# Mutating a minibinder against a DUF7793 protein

The starting design is a minibinder of 74 residues, with an opening loop followed by three helices. It sits against a DUF7793 domain-containing protein from Bacteroidota.

Target sequence: MTLTEKYIILESHRSRASITEFWDNGIIFIKLDDNSEVTLTDAKEHHAFLKAKFDGKNKLRVLTESGRYTTIAKEAREFSTLPETNKMTLGSAVIIKSLAHRILINFIISFARQQNMHMRMFENKDNAVEWLLALEDKSI

Starting binder: SDEFDEGGFNENDPEANAELRRLIREARDIMNSDDSPEERKRRKDAFMDKFDAFAKKHGLEFLAYLLQQVLNHN

Co-folded model of the target and the binder:
Amino acid sequence: MTLTEKYIILESHRSRASITEFWDNGIIFIKLDDNSEVTLTDAKEHHAFLKAKFDGKNKLRVLTESGRYTTIAKEAREFSTLPETNKMTLGSAVIIKSLAHRILINFIISFARQQNMHMRMFENKDNAVEWLLALEDKSI
Amino acid sequence: SDEFDEGGFNENDPEANAELRRLIREARDIMNSDDSPEERKRRKDAFMDKFDAFAKKHGLEFLAYLLQQVLNHN
Repeated sequence: MTLTEKYIILESHRSRASITEFWDNGIIFIKLDDNSEVTLTDAKEHHAFLKAKFDGKNKLRVLTESGRYTTIAKEAREFSTLPETNKMTLGSAVIIKSLAHRILINFIISFARQQNMHMRMFENKDNAVEWLLALEDKSI
Repeated sequence: SDEFDEGGFNENDPEANAELRRLIREARDIMNSDDSPEERKRRKDAFMDKFDAFAKKHGLEFLAYLLQQVLNHN
């Protein structure tokens, strides 16, 4: 059994379709509920949580876990691409249950790398946490 | 957990794979074009509408979300 770093959950918020946590290692964790749709209102709540933790200097490490059959409304997805969100985020690790959609997953990974975007997909939560914590914030 | 119920997409379906590859090629063409920023945004938006139809058909909405994050990264 491989354990990544132990952490303490400093804050936790249950919303309509997700749980959002802030950990003592600086990670913001968003767990999306099974069989739910993330609406624009939900996306705005996630954004507000990130903004409340952003200190204007140190970029955020975000961990997201998809639920089984979770969907995201078009407007929620579009809201999540706002430049303010990108400016606050150092890296985004996404936990998904299967990497079997290799053509699409490989394209997303390849394109993120081309854009110098720190986004990576994982099946294992501990590996995602380890990767996020290894990222260096080299912004001026 | 399940054998083929991971959002509905069957990666062994040749028609679905062909459609996905066409969509990926379109996305690359948009990003590699000499379009103005305004024209590229219009083409990205039109592409995502098209990709959304594919994603809904195959249960790939979460991956569509990730794709849009990458396409619109600033």

Every structure and outcome here is a computed prediction, and none has been tested by experiment.

Binder helix 3 lays F62, L63, L66, L67, V70 and L71 across a largely hydrophobic surface that includes target V94, L104, I108 and F111. Helix 1 covers target I103, F107 and F111, while D49 and D52 in helix 2 form salt bridges with target K74 and R77. Each round mutates the best binder so far, called the template.

## Round 1: D5E, M48P, Y65D

What follows from mutating the opening loop, helix 2 and helix 3 together?

Prediction: D5E, M48P and Y65D bring a large predicted loss. In the template, D5 hydrogen-bonds to target Y69, and Y65 rests against target I72 and R77. The variant cannot be placed reliably. Proline may disrupt helix 2, and aspartate may suit target I72 poorly, but neither effect is isolated.

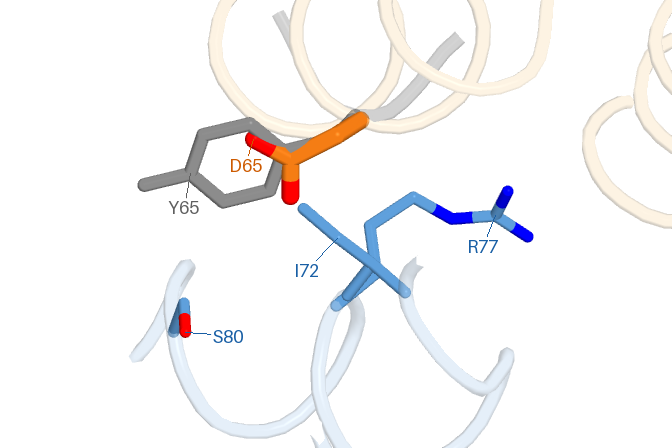
Y65D laid onto the template's pose, with the old side chain gray, the new one orange and target I72, R77 and S80 blue. Dashes in these pictures mark polar contacts in a single prediction; the text goes by what most predictions agree on, which may be fewer bonds.

## Round 2: Q68S, N74L

How does the binder fare with a smaller polar residue and a hydrophobic tip?

Prediction: Q68S with N74L is predicted to be harmless, though no improvement, so the template stays. Serine gives up the hydrogen bond to target R77, while the terminal leucine reaches target F111 and Q115. The binder shifts and loses its salt bridge to target K74. These changes may offset one another.

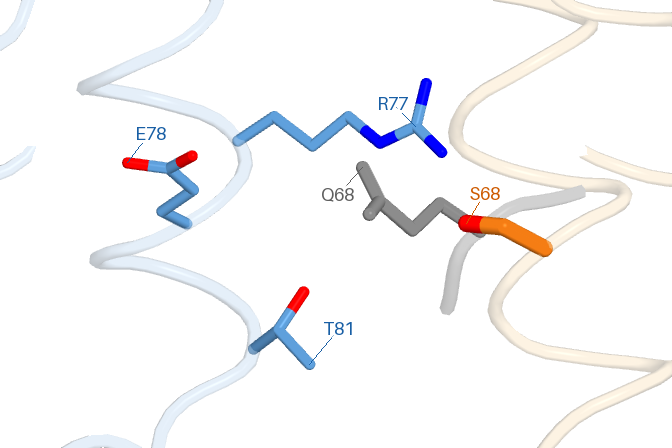
Q68S beside target R77, E78 and T81.

## Round 3: I24V, N72L

What happens with valine in helix 1 and leucine at the end of helix 3?

Prediction: I24V and N72L are predicted to be very harmful. Beforehand, I24 touches target I103 and F107, and N72 touches target T81; afterwards, no dependable placement emerges. The shorter valine might underfill its site, but the contacts do not explain so large an effect.

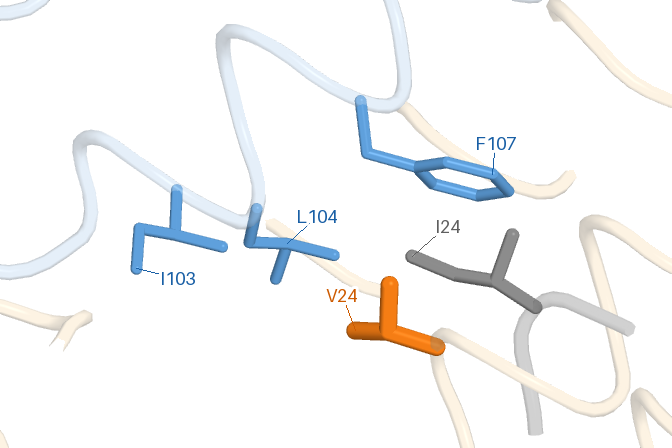
I24V with target I103, L104 and F107.

## Round 4: D5G, E6Q, I24R

What comes of removing two loop acids and adding a charge to helix 1?

Prediction: D5G, E6Q and I24R give a predicted loss. Glycine drops the hydrogen bonds to target Y69. R24 still meets target F107, but both it and binder R21 are now out of contact with target I103. A charged side chain plausibly suits this nonpolar patch less well, though the loop mutations may share the blame.

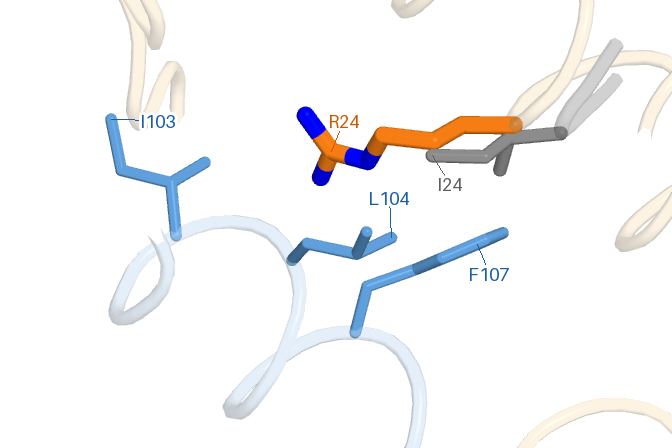
I24R near target I103, L104 and F107.

## Round 5: L20M, D52E

Do two chemically conservative swaps matter?

Prediction: L20M with D52E is predicted to be harmful. Glutamate preserves the salt bridge to target R77. Methionine keeps target L104 but lets go of I103, which binder R21 also leaves. Thinner coverage of I103 is a possible cause, although the longer acid could carry its own cost.

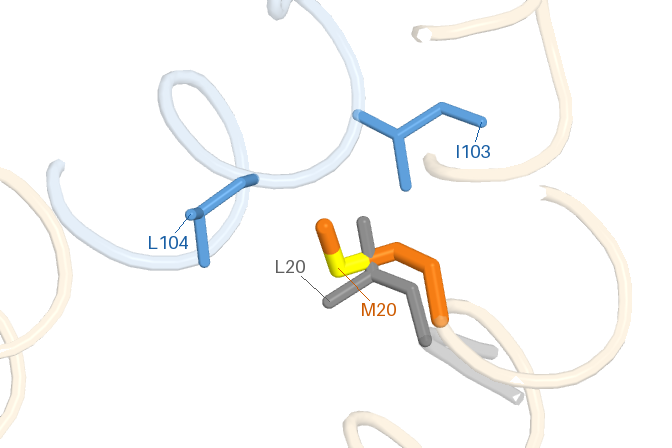
L20M alongside target I103 and L104.

## Round 6: D5N, L20F

How does an aromatic ring at position 20 fare, paired with an amide in the loop?

Prediction: The result of D5N and L20F is a predicted loss. N5 has no lasting hold on target Y69, and F20 reaches target L104 but not I103. Binder R21 and I24 also lose I103, and A27 loses target F107, suggesting that the ring displaces helix 1. New contacts from binder Q69 and H73 apparently do not compensate.

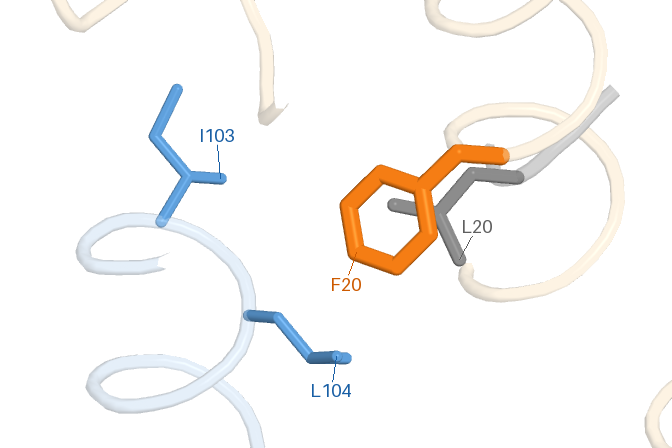
L20F alongside target I103 and L104.

## Round 7: I24L, N32K, N72F

What do leucine and lysine in helix 1 do alongside a ring in helix 3?

Prediction: I24L, N32K and N72F yield a predicted gain and enter the template. L24 keeps target I103 and F107 and adds L104, which binder L20 relinquishes. F72 lies against target T81 as asparagine did, K32 makes no persistent contact, and binder V70 picks up target M117. Leucine's branching may fit the hydrophobic patch better, but the credit belongs to the set.

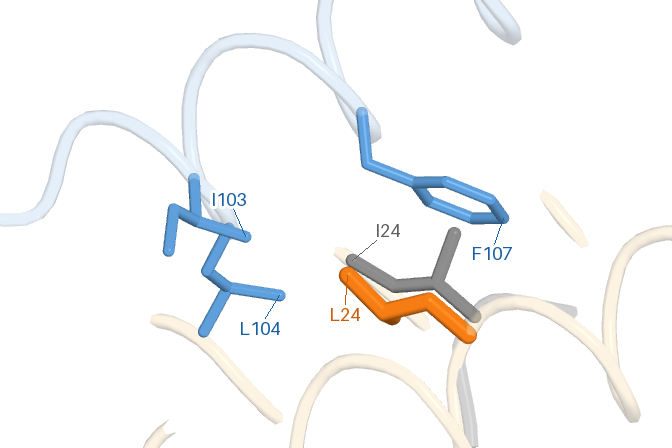
I24L among target I103, L104 and F107.

## Round 8: M31E, Y65A, N74D

What is the effect of removing a tyrosine ring and adding two acids?

Prediction: M31E, Y65A and N74D are predicted to be neutral and are not kept. A65 still touches target I72 and R77, E31 still meets target F111, and D74 has no stable partner. The ring seems dispensable in this combination, and glutamate's methylene groups may stand in for methionine.

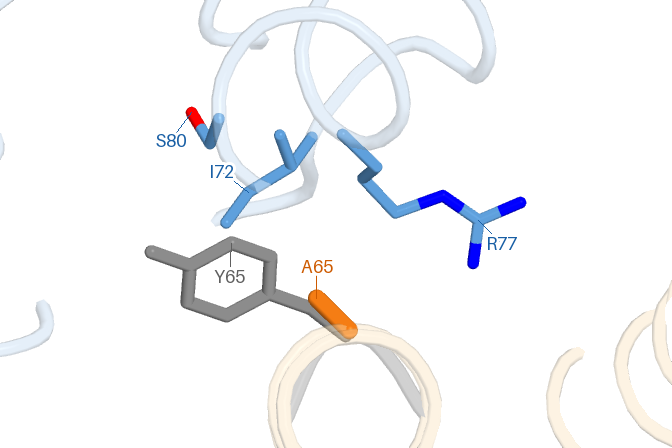
Y65A with target I72, R77 and S80.

## Round 9: N17R, N74Q

What changes when two asparagines give way to longer side chains?

Prediction: N17R and N74Q are predicted to be helpful, and both carry forward. R17 settles against target I103, which N17 only grazes in the template. Binder E11 also gains contact with I103, including a hydrogen bond to its backbone. Q74 merely brushes target N86, as before, so the contacts around I103 offer the likelier explanation.

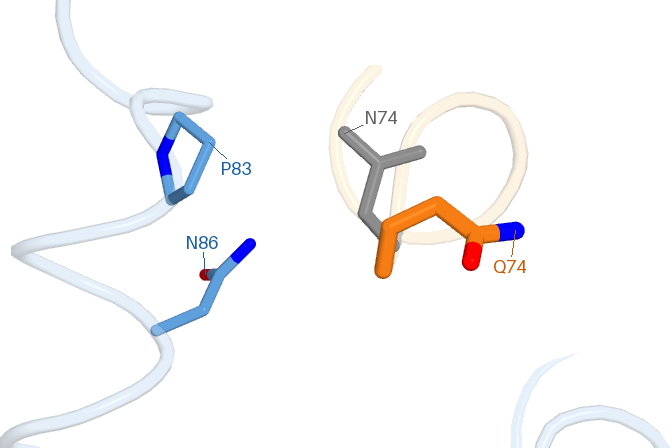
N74Q near target P83 and N86.

## Round 10: R28H, L63I, Q68E

How does the interface respond to a histidine, a leucine isomer and another acid?

Prediction: A large predicted loss follows R28H, L63I and Q68E. Position 63 keeps target L104 but trades H101 and I105 for I96, and position 28 moves from target F107 to F111. E68 forms a salt bridge with target R77, while binder E11 and R21 lose packing against target I103. Isoleucine branches closer to the backbone and may unsettle the central fit, though it is not tested alone.

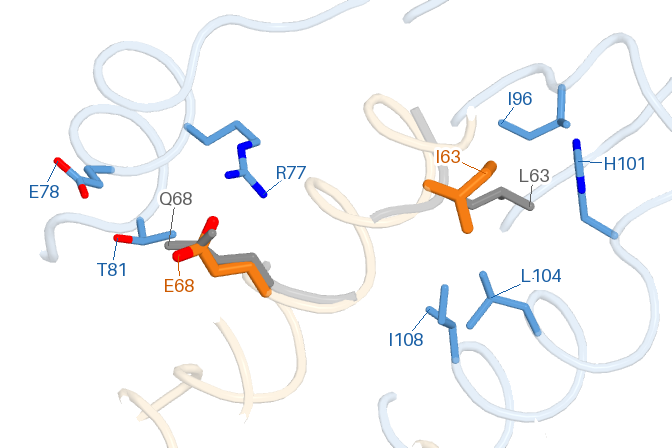
L63I and Q68E with target residues including R77, T81, I96, H101 and L104.

## Round 11: A64K, L66W, H73F

What does extra bulk in and just beyond helix 3 do?

Prediction: A64K, L66W and H73F are predicted to be strongly harmful. Template L66 nestles among target V94, I108 and M121, A64 skims target R77, and H73 meets target Q115 and M117. The variant's position is too uncertain to read contacts from. Tryptophan may overfill the leucine's site, and lysine may be repelled by R77.

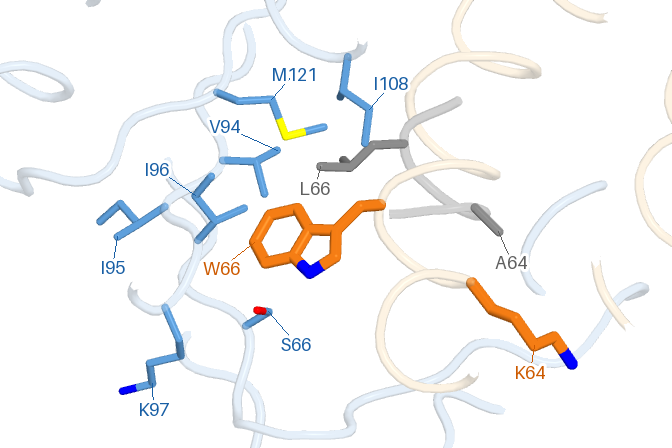
L66W and A64K with target residues including V94, I96, I108 and M121.

## Round 12: R21L, R28T

What happens when helix 1 gives up two arginines?

Prediction: R21L and R28T make little predicted difference, leaving the template as it is. Their respective contacts with target I103 and F107 become marginal. Neither arginine appears essential, perhaps because neighbouring binder residues cover the same patch.

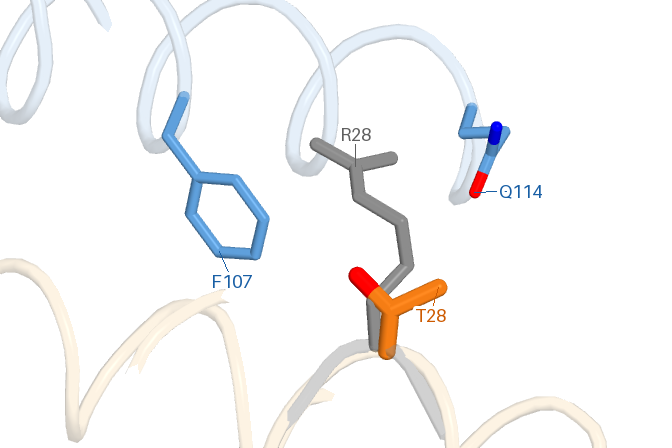
R28T beside target F107 and Q114.

## Round 13: M31L, D49M, Y65W

How does a hydrophobic substitution in each helix play out?

Prediction: M31L, D49M and Y65W amount to a predicted loss. L31 retains target F111, and W65 retains target I72 and R77 while adding a hydrogen bond to S80. M49, however, forfeits the salt bridge to target K74. That may contribute, but the bridge also disappears in round 2 without net harm, so the cause is unsettled.

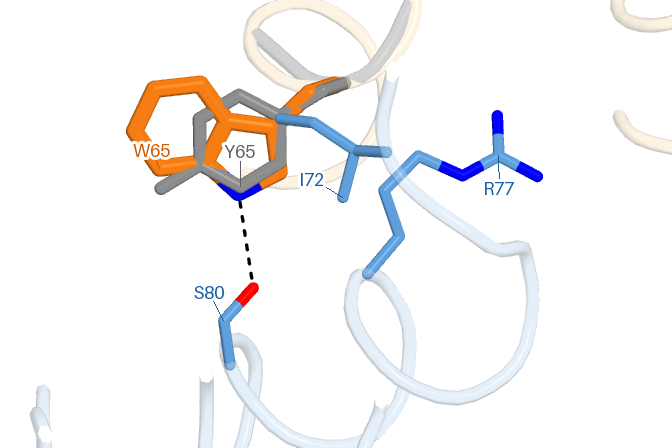
Y65W with target I72, R77 and S80.

## Round 14: D5I, A27I, V70W

What results from introducing two isoleucines and a tryptophan?

Prediction: For D5I, A27I and V70W, the predicted loss is large. Template V70 is surrounded by target I108, F111, A112, M117 and M119, A27 faces target F107, and D5 by now only skims target Y69. No trustworthy arrangement is found for the variant. Crowding at position 70, position 27 or both is a reasonable inference.

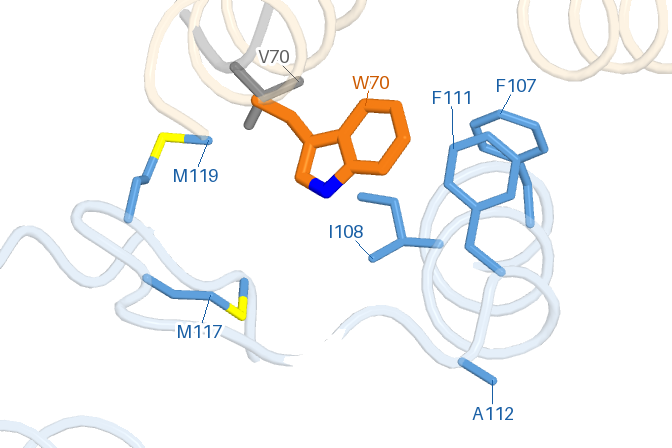
V70W among target F107, I108, F111, A112, M117 and M119.

## Round 15: E11Y, L24M, L71V

What if a loop acid becomes aromatic while two leucines are replaced?

Prediction: E11Y, L24M and L71V are predicted to do considerable harm. Y11 keeps target H101 but loses the hydrogen bonds to the backbone of target R102 and I103. M24 loses target L104, V71 scarcely reaches target F111, and binder R17 and R21 come away from I103. The loop's anchoring and the hydrophobic packing seem to suffer together.

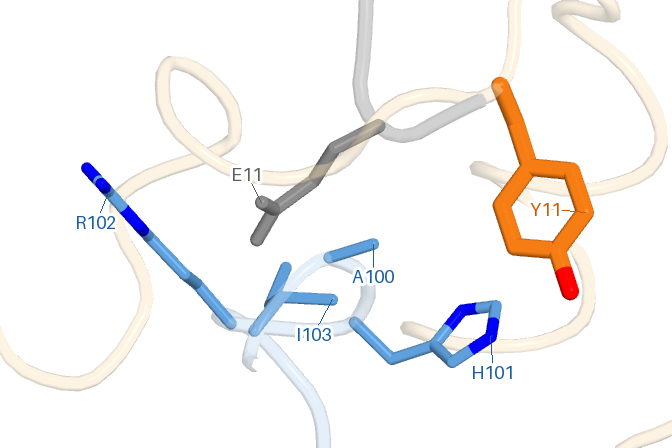
E11Y beside target A100, H101, R102 and I103.

## Round 16: E3P, D45E, D52M

What happens when methionine replaces a salt-bridging acid, along with two mutations outside the interface?

Prediction: E3P, D45E and D52M produce a predicted gain and are kept. M52 lies against target R77 in place of the salt bridge, plausibly using the nonpolar stretch of the arginine. Binder L60 gains target L104, while L66 loses target I108. Positions 3 and 45 have no sustained target contact before or after, but could act through the binder's fold.

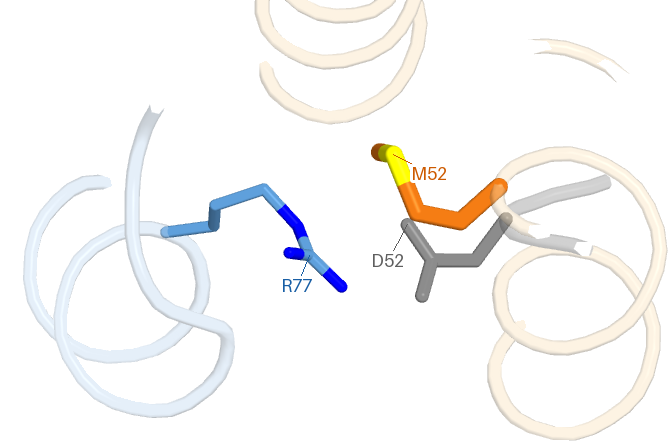
D52M next to target R77.

## The resulting design

The round 16 design is the best overall, a large predicted gain over the start, with a confidently modelled interface. It carries E3P, N17R, I24L, N32K, D45E, D52M, N72F and N74Q.

Final binder: SDPFDEGGFNENDPEARAELRRLLREARDIMKSDDSPEERKRRKEAFMDKFMAFAKKHGLEFLAYLLQQVLFHQ

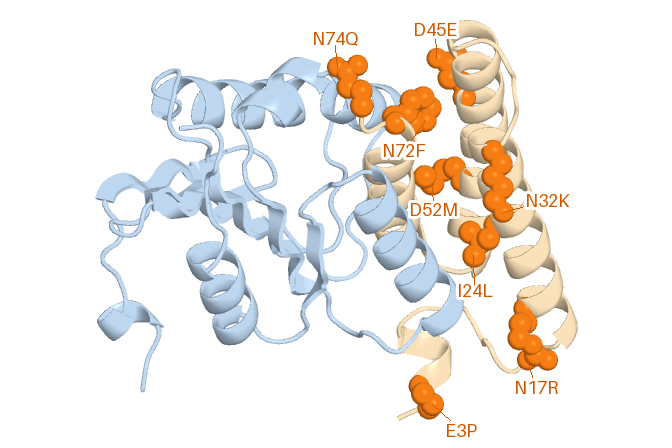
The whole final complex, with the target pale blue, the binder pale orange and side chains that differ from the start as orange spheres.

## What this target wants from a binder

The predictions favor a closely fitted hydrophobic face on helix 3. Binder F62, L63, L66, L67, V70 and L71 all remain from the start, covering target residues such as V94, I96, L104, I108 and F111. Positions 63, 66 and 71 appear best left as leucine, and position 70 as valine.

Around target I103, L104 and F107, they favor leucines at binder positions 20 and 24, a small residue at 27 and arginine at 17, with E11 accepting hydrogen bonds from the target backbone. Near target K74, R77 and T81, the favored design has an acid at 49, methionine at 52 and phenylalanine at 72. Binder positions 21 and 74 look more permissive.

The predictions argue against tryptophan at 66 or 70, proline within helix 2, and mutations that pull helix 1 or the opening loop away from target I103. An added salt bridge or hydrogen bond does not by itself ensure a predicted gain. Because every round combines mutations, each preference for a single residue remains an inference.